Reworking a 63-residue minibinder on a Streptomyces response regulator

The target is a response regulator transcription factor from an unclassified Streptomyces. The site on it poses a mixed chemical problem. One stretch, R130 to L133, offers strand backbone for pairing, with side chains that alternate between charged and uncharged. Beside it lies a greasy helical patch (I138, L141, I142, M145), with F101 nearby. Arginines R84, R130 and R139 are scattered around, with E132 as an acidic exception. A binder has to pair with the strand, cover the grease and keep its charges in order.

Target sequence: MPTDMLSEERTASRTTLALAVHATDSITARGVEQYFRAFEDIEVQEPGREMDAEVLLVIAGEVTDEVIDRMGWVAQRSRVGGMRIVLVASDIDDWKLVRAFDHGLVCFMMRSTATLAEVRDTVLASRAGRTELPGSIIRSLIDRMQSAQQGVFAPCGPDSAPDAFSPREIDVLRLLADGWDTVEVACRLNYSERTIKSVITHMMSRLGLRNRSHAIAHAIRSGVL

Starting binder: MKFKISDDIEAEVDENGEKVIAYYDPDISHEEYKKLPSVALYAMFKAEGISVELDEDLDLIIH

Backbone model:
Amino acid sequence: MPTDMLSEERTASRTTLALAVHATDSITARGVEQYFRAFEDIEVQEPGREMDAEVLLVIAGEVTDEVIDRMGWVAQRSRVGGMRIVLVASDIDDWKLVRAFDHGLVCFMMRSTATLAEVRDTVLASRAGRTELPGSIIRSLIDRMQSAQQGVFAPCGPDSAPDAFSPREIDVLRLLADGWDTVEVACRLNYSERTIKSVITHMMSRLGLRNRSHAIAHAIRSGVL
Amino acid sequence: MKFKISDDIEAEVDENGEKVIAYYDPDISHEEYKKLPSVALYAMFKAEGISVELDEDLDLIIH
């Protein structure tokens, strides 16, 4: 449940939204910053103060690796737990979308149709607990996952054969074989420890294996490791 | 279509599948926050009629 009126009163001491703006061209950056500075409920962070932003607004035409790297750079240095990223761009490919999600992307807006007023509303909503993503972008990612040609989230194929190891199972086994415990595996793969334990349990049950050492040995004998 | 994900997270796919929206308590944990993309995928998979689960740790499980 969302926190109700008491939580909002506890957060009411912060009535302004700390906003950082990154744009791929300087004229856009200055224009966007100037637009947002006209509003009392938004505080545009000065260059070099991005670590204090509650929301990072990124405006690009093409989402390049440099754009994604910049997101990661700011997110890594953020002093705000769960800094939201709002991206306004022309398009984004599946792999870059996954990387952007890992950095905290919560909203994507098509540059061709987005107005600054809509961007402002989205920025405010993202701090208030609302994400928004175009269905077309999510559907494109789903289609790639179902085609199973690449390891965007999980490579396709082996899960259709009950005796095969899935890519997720292989990733888990490799880390376990390298001596990592389930907490370390979970952290490395960005899952909960409970999920890692479930993957191990389901894999062992499906293959008739009794313990982790047996699973690792089986995988080695199968040539998977 | 609307989905109750947890006490603090709800998701919605609009009538035409054009938007995937999540509503979340701004005070959710960092771990839950990092799972919001999985929530979006789940909602869209369900809207497309594809068999999928979202476990209690918000990890997406595709069958």

The starting binder lays its third strand along the target's strand and its first helix over the greasy patch. Every structure and every change in binding described here is a model's prediction; nothing was measured. Each step is compared with the template, meaning the best design so far.

Step 1. The replacements are M44K, F45H and L60Y. In the template, the binder's M44 packs against the target's G135, I138, R139 and I142, F45 covers I142 and M145, and L60 only grazes M145. The triple variant is a much poorer predicted binder, so the template stays. The model finds no placement it trusts, so there are no new contacts to read. A likely reason is that K44 brings a charge to a greasy patch, though the three changes are not separated.

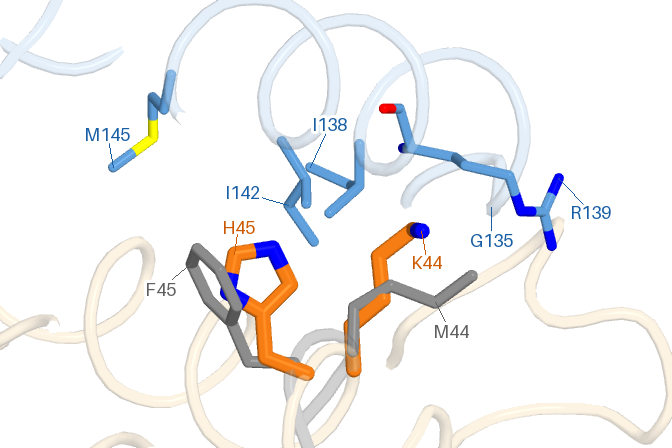
Replacements M44K and F45H laid onto the earlier design's pose, old side chains gray, new ones orange, and the target's G135, I138, R139, I142 and M145 blue. Only one of the repeated predictions is pictured each time, with dashes for its possible hydrogen bonds; only those that persist from model to model count as bonds in the text.

Step 2. D27Q, K34R and D57N come together. The binder's D27 and D57 have no lasting contact with the target, and K34 is only marginally near the target's N190. By the model, this variant is less likely to bind, and the template is kept. R34 now skims the target's F101 and D102, while the binder's Y24 loses its contacts with R84. These small shifts don't clearly explain the result.

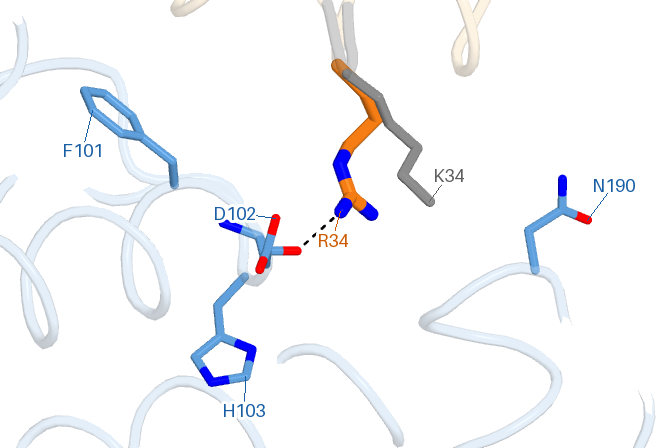
K34R, with the target's F101, D102, H103 and N190.

Step 3. Next are I21V and P37L. On the binder, I21 lies against the target's R130 and P37 against F101. The pair is expected to be a weaker binder than the template, which carries on unchanged. Yet V21 touches both R130 and E132, and L37 reaches L141 as well as F101. The direct contacts look no worse, so they leave the drop unexplained.

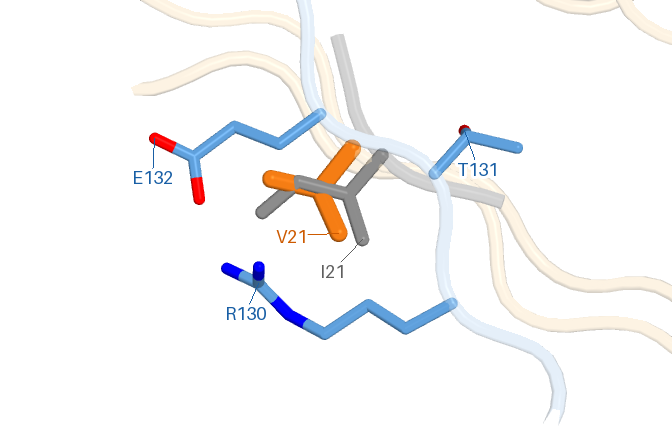
I21V, with the target's R130, T131 and E132.

Step 4. The replacements are F45Q and D57N. The binder's F45 covers the target's I142 and M145; D57 touches nothing steadily. Predicted binding is essentially level with the template, which is retained. Q45 keeps I142 but lets go of M145, while the binder's A40 and L41 pick up I138 and I142. Those greasy neighbors may offset what the phenylalanine gave.

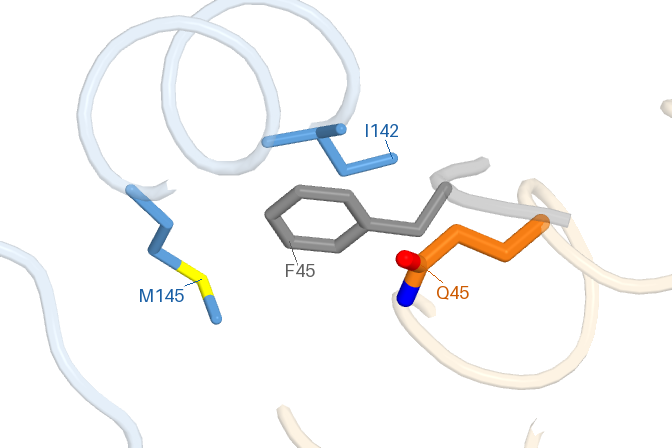
F45Q, with the target's I142 and M145.

Step 5. D25L and D55Y both alter binder residues with no steady contact to the target. The model predicts binding to be weakened severely, and the template stands. It no longer commits to a pose. Both replacements trade a charge for a greasier side chain, but the contacts can't say why that costs so much.

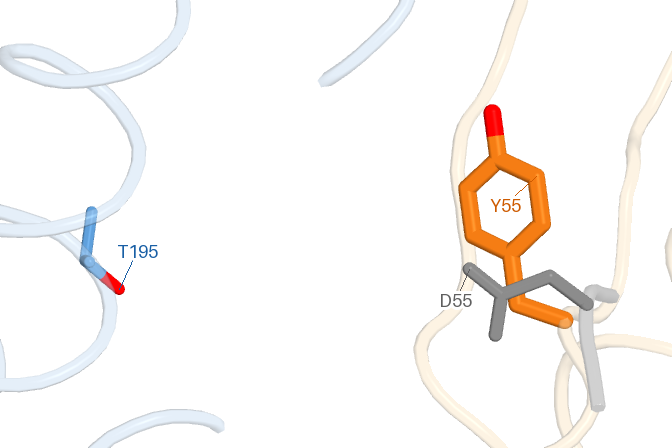
D55Y, with the target's T195.

Step 6. A22I and E48Q are made together. The binder's A22 pairs through its backbone with the target's T131 and packs against it, while E48 forms a salt bridge with R139. This variant is predicted to strengthen binding, and it becomes the new template. I22 keeps the backbone pairing, and Q48 merely brushes R139 and I142. The binder's H30 gains contact with G82. With a salt bridge gone and no new packing by I22, the contacts don't account for the gain, nor can it be assigned to either replacement.

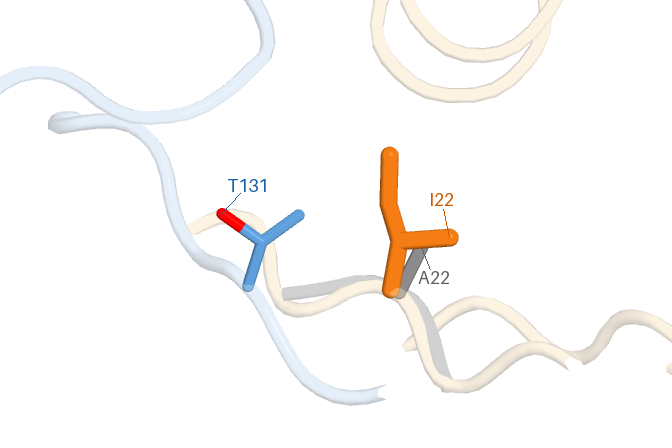
A22I, with the target's T131.

Step 7. I21T, L36A and P37F are tried. On the binder, I21 sits on the target's R130, L36 on V106, and P37 on F101 and V106. The outcome is a far weaker expected binder, and the template is unchanged. No reliable pose emerges. One plausible contributor is L36A, which cuts away greasy surface that had faced V106.

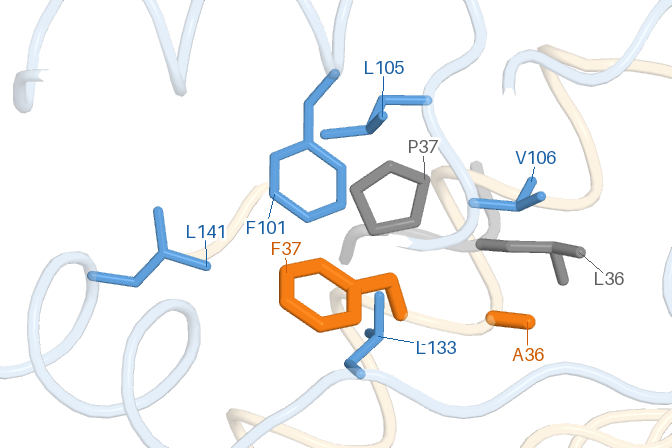
P37F and L36A, with the target's F101, L105, V106, L133 and L141.

Step 8. The replacements are E18Q, I28K and F45S. The binder's E18 pairs backbone to backbone with the target's G135, I28 just reaches R84, and F45 covers I142 and M145. The model rates the result less likely to bind, so it is not carried forward. Q18 keeps its backbone pairing, K28 touches nothing steadily, and S45 hardly meets I142. Serine is probably too small to replace the greasy cover, even though the binder's L60 now packs on M145.

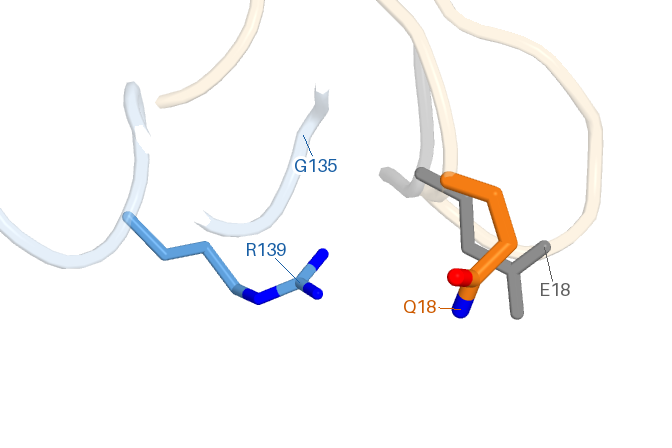
E18Q, with the target's G135 and R139.

Step 9. I21E, Y23E and I28E add three acids. The binder's I21 and Y23 both pack against the target's R130, and I28 is at the edge of R84. This is a much poorer predicted binder, and the template holds. E23 still packs on R130, but E21 ends up close to the target's E132. Repulsion between those two acids is a reasonable suspect.

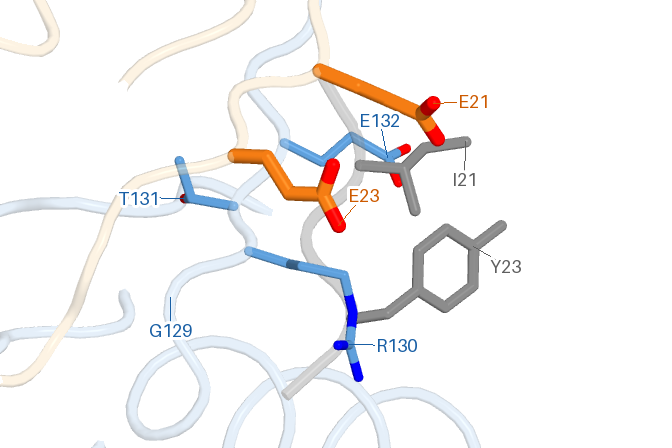
I21E and Y23E, with the target's G129, R130, T131 and E132.

Step 10. I21V returns, now with F45M and Q48M. The binder's I21 lies on the target's R130, F45 on I142 and M145, and Q48 barely meets R139 and I142. By the model, the trio is more likely to bind, and it becomes the template. V21 keeps R130, M45 keeps I142, M48 packs on both R139 and I142, and the binder's L41 takes up M145. The greasy, flexible methionines probably suit this patch, although no single replacement is isolated.

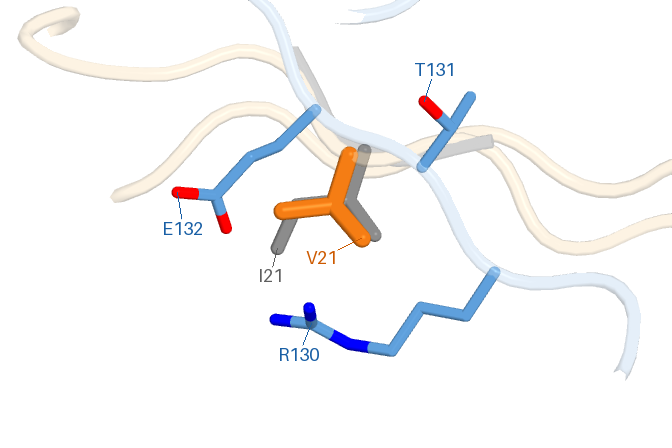
I21V, with the target's R130, T131 and E132.

Step 11. I22Y, M45I and H63E follow. The binder's I22 pairs with the target's T131 through its backbone, M45 packs on I142, and H63 is loosely near Q149 and R194. Predicted binding falls sharply, and the template remains. Oddly, Y22 keeps the pairing and adds contacts with V106, T131 and L133, and I45 still packs on I142. More contact does not mean better here, and the listed contacts don't show why.

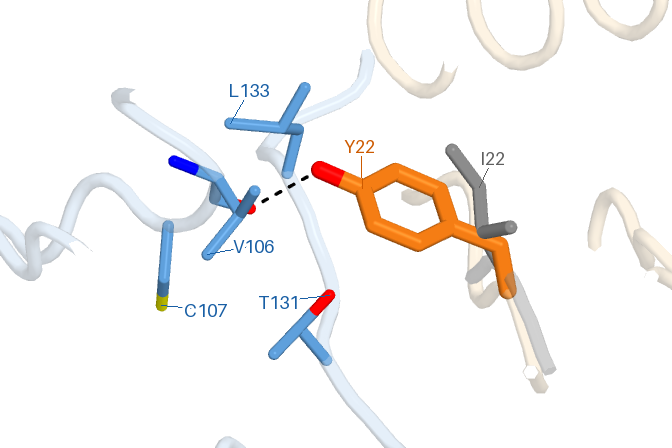
I22Y, with the target's V106, C107, T131 and L133.

Step 12. The replacements are Y23D, Y33R and P37L. The binder's Y23 packs on the target's R130, Y33 on R84, G104 and V106, and P37 on F101 and V106. The combination is expected to be a stronger binder and takes over as the template. D23 forms a salt bridge with R130, and L37 spreads over L97, V98, F101 and L141. R33 packs on G82 and R84 despite sharing R84's positive charge. The new charge pair and wider greasy contact plausibly outweigh that clash, but the three effects can't be separated.

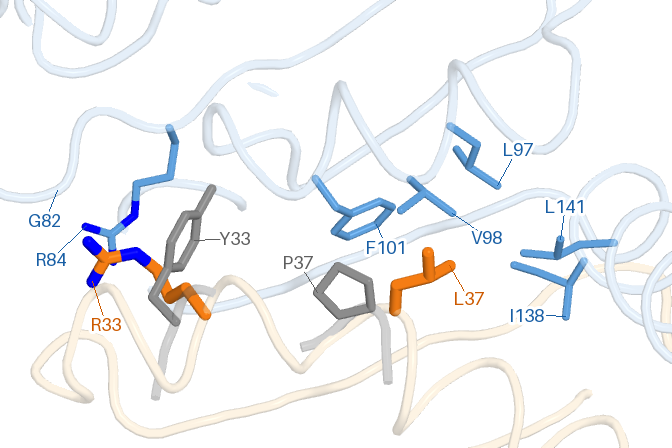
P37L and Y33R, with the target's G82, R84, L97, V98, F101, I138 and L141.

Step 13. Y24R and L37F are paired. The binder's Y24 pairs with the target's G129 by backbone, packs on G129, R130 and T131, and hydrogen-bonds to T131; L37 covers L97, V98, F101 and L141. Binding is predicted to weaken greatly, leaving the template in place. The binder shifts, R24 loses all steady contact, and F37 still finds L97, F101, L133, I138 and L141. A positive side chain beside R130 is a likely part of the problem.

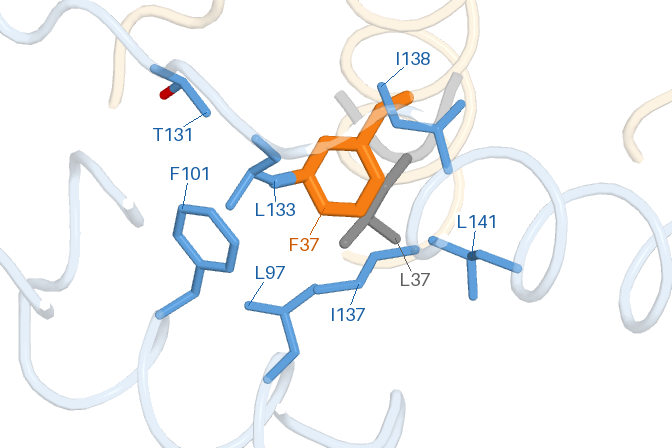
L37F, with the old binder laid onto the new pose and the target's L97, F101, T131, L133, I137, I138 and L141.

Step 14. K19T, I22Q and Y24L all fall on the binder's third strand. K19 has a salt bridge with the target's E132, I22 pairs with and packs on T131, and Y24 holds G129, R130 and T131. The model expects a far weaker binder, so the template persists. It gives no dependable pose. Threonine cannot replace the lysine's charge opposite E132, which may be one factor among three.

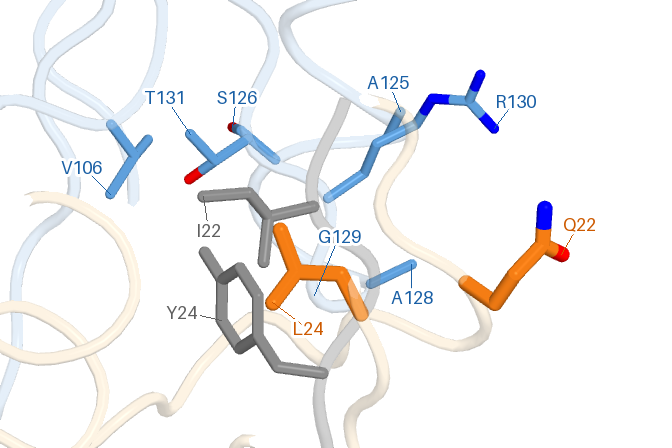
Y24L and I22Q laid onto the earlier design's pose, with the target's V106, A125, S126, A128, G129, R130 and T131.

Step 15. I22S, D23Y and P26Y are next. The binder's I22 sits on the target's T131, D23 is salt-bridged to R130, and P26 packs on A128 and hydrogen-bonds to R84 through its backbone. Much less likely to bind, says the model, and the template survives. The pose is again uncertain. Losing the charge pair with R130 may hurt, but earlier templates carried Y23, so that alone is a poor explanation.

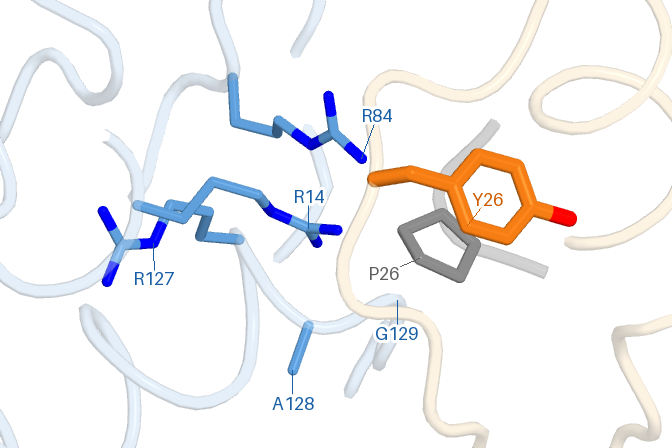
P26Y laid onto the earlier design's pose, with the target's R14, R84, R127, A128 and G129.

Step 16. K19V, H30N and L36I are combined. The binder's K19 is salt-bridged to the target's E132, while H30 and L36 make only light contact, with G82 and with F101 and T131 respectively. The variant is a drastically poorer predicted binder, and the template is kept. No trustworthy pose results. Valine gives E132 no opposite charge, a likely cost, though two other changes ride along.

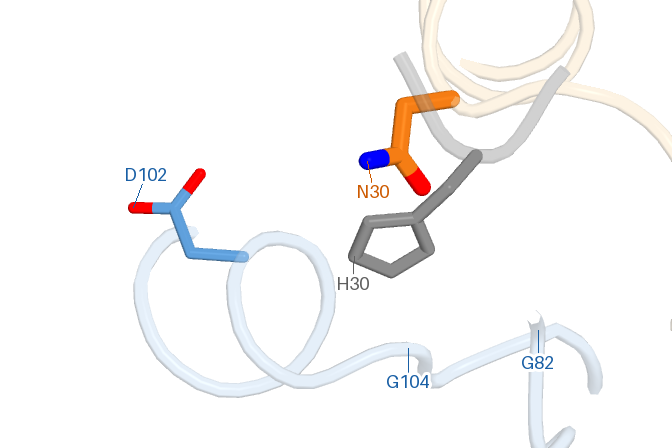
H30N laid onto the earlier design's pose, with the target's G82, D102 and G104.

Step 17. R33W, L37F and M45W bring in three aromatics. The binder's R33 packs on the target's G82 and R84, L37 on L97, V98, F101 and L141, and M45 on I142. Predicted binding drops heavily, and the template stays put. The model can't place this variant with confidence. Bulky, rigid rings may simply fit this surface poorly.

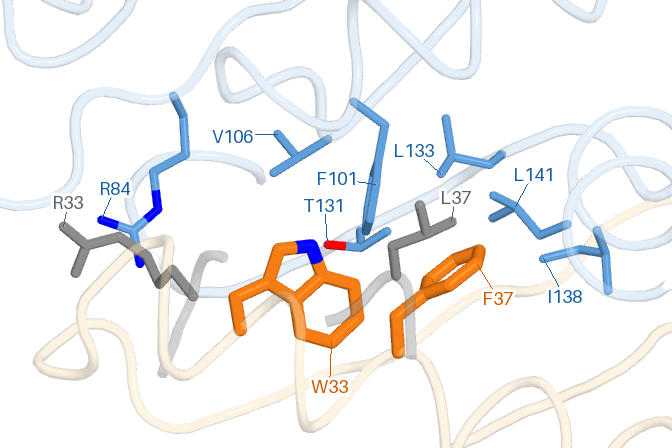
L37F and R33W, with the target's R84, F101, V106, T131, L133, I138 and L141.

Step 18. I22G, L37M and A40E are introduced. The binder's I22 pairs with and packs on the target's T131, L37 covers L97, V98, F101 and L141, and A40 lightly meets L133 and I138. The variant is expected to be a much weaker binder, and the template is not replaced. Its pose is unreliable too. E40 would set a charge near greasy L133 and I138, a probable penalty, while glycine strips the side chain from position 22.

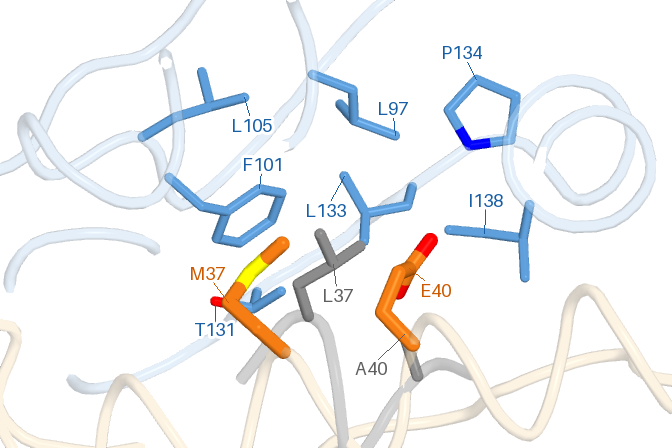
L37M and A40E laid onto the earlier design's pose, with the target's L97, F101, L105, T131, L133, P134 and I138.

The best design is therefore the one from step 12. It differs from the start by I21V, A22I, Y23D, Y33R, P37L, F45M and E48M, and it is a much stronger predicted binder than the starting design, with a confidently modelled interface.

Final binder: MKFKISDDIEAEVDENGEKVVIDYDPDISHEERKKLLSVALYAMMKAMGISVELDEDLDLIIH

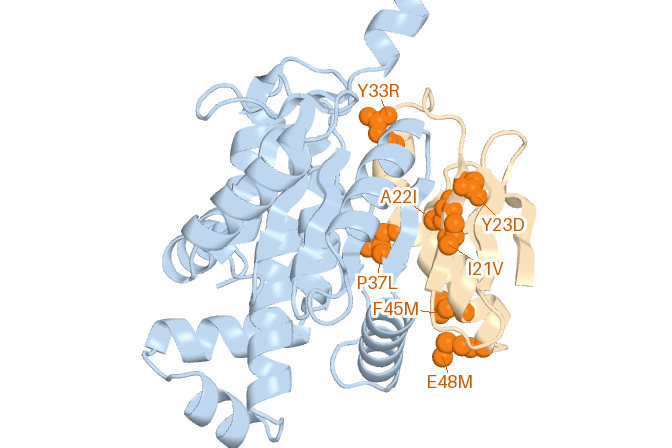
The whole final complex, target pale blue and binder pale orange, with the side chains that differ from the start as orange spheres.

What does this target want from a binder? The predictions favor a strand from K19 to Y24 that pairs with the target's G129, T131 and L133. Position 19 seems to want a positive charge opposite E132, since both uncharged versions sit in heavily losing steps. Position 21 does well with a small greasy residue, and an acid there risks E132. At 22, isoleucine is the best supported choice, while Y, Q, S and G all appear in steep losses. Aspartate at 23 can pair with R130, and tyrosine at 24 looks worth keeping.

On the helix, the favored side chains are greasy and mostly flexible: leucine at 37 and 41, and methionine at 44, 45 and 48, facing F101, L141, I142 and M145. Position 45 tolerates some variety, but phenylalanine at 37 falls in a losing step every time. Avoid charges aimed at the greasy patch, and be wary of extra aromatic bulk. R33 is tolerated rather than ideal, given R84 beside it. Most replacements were tested in groups, so these are leanings to test one at a time, not settled rules.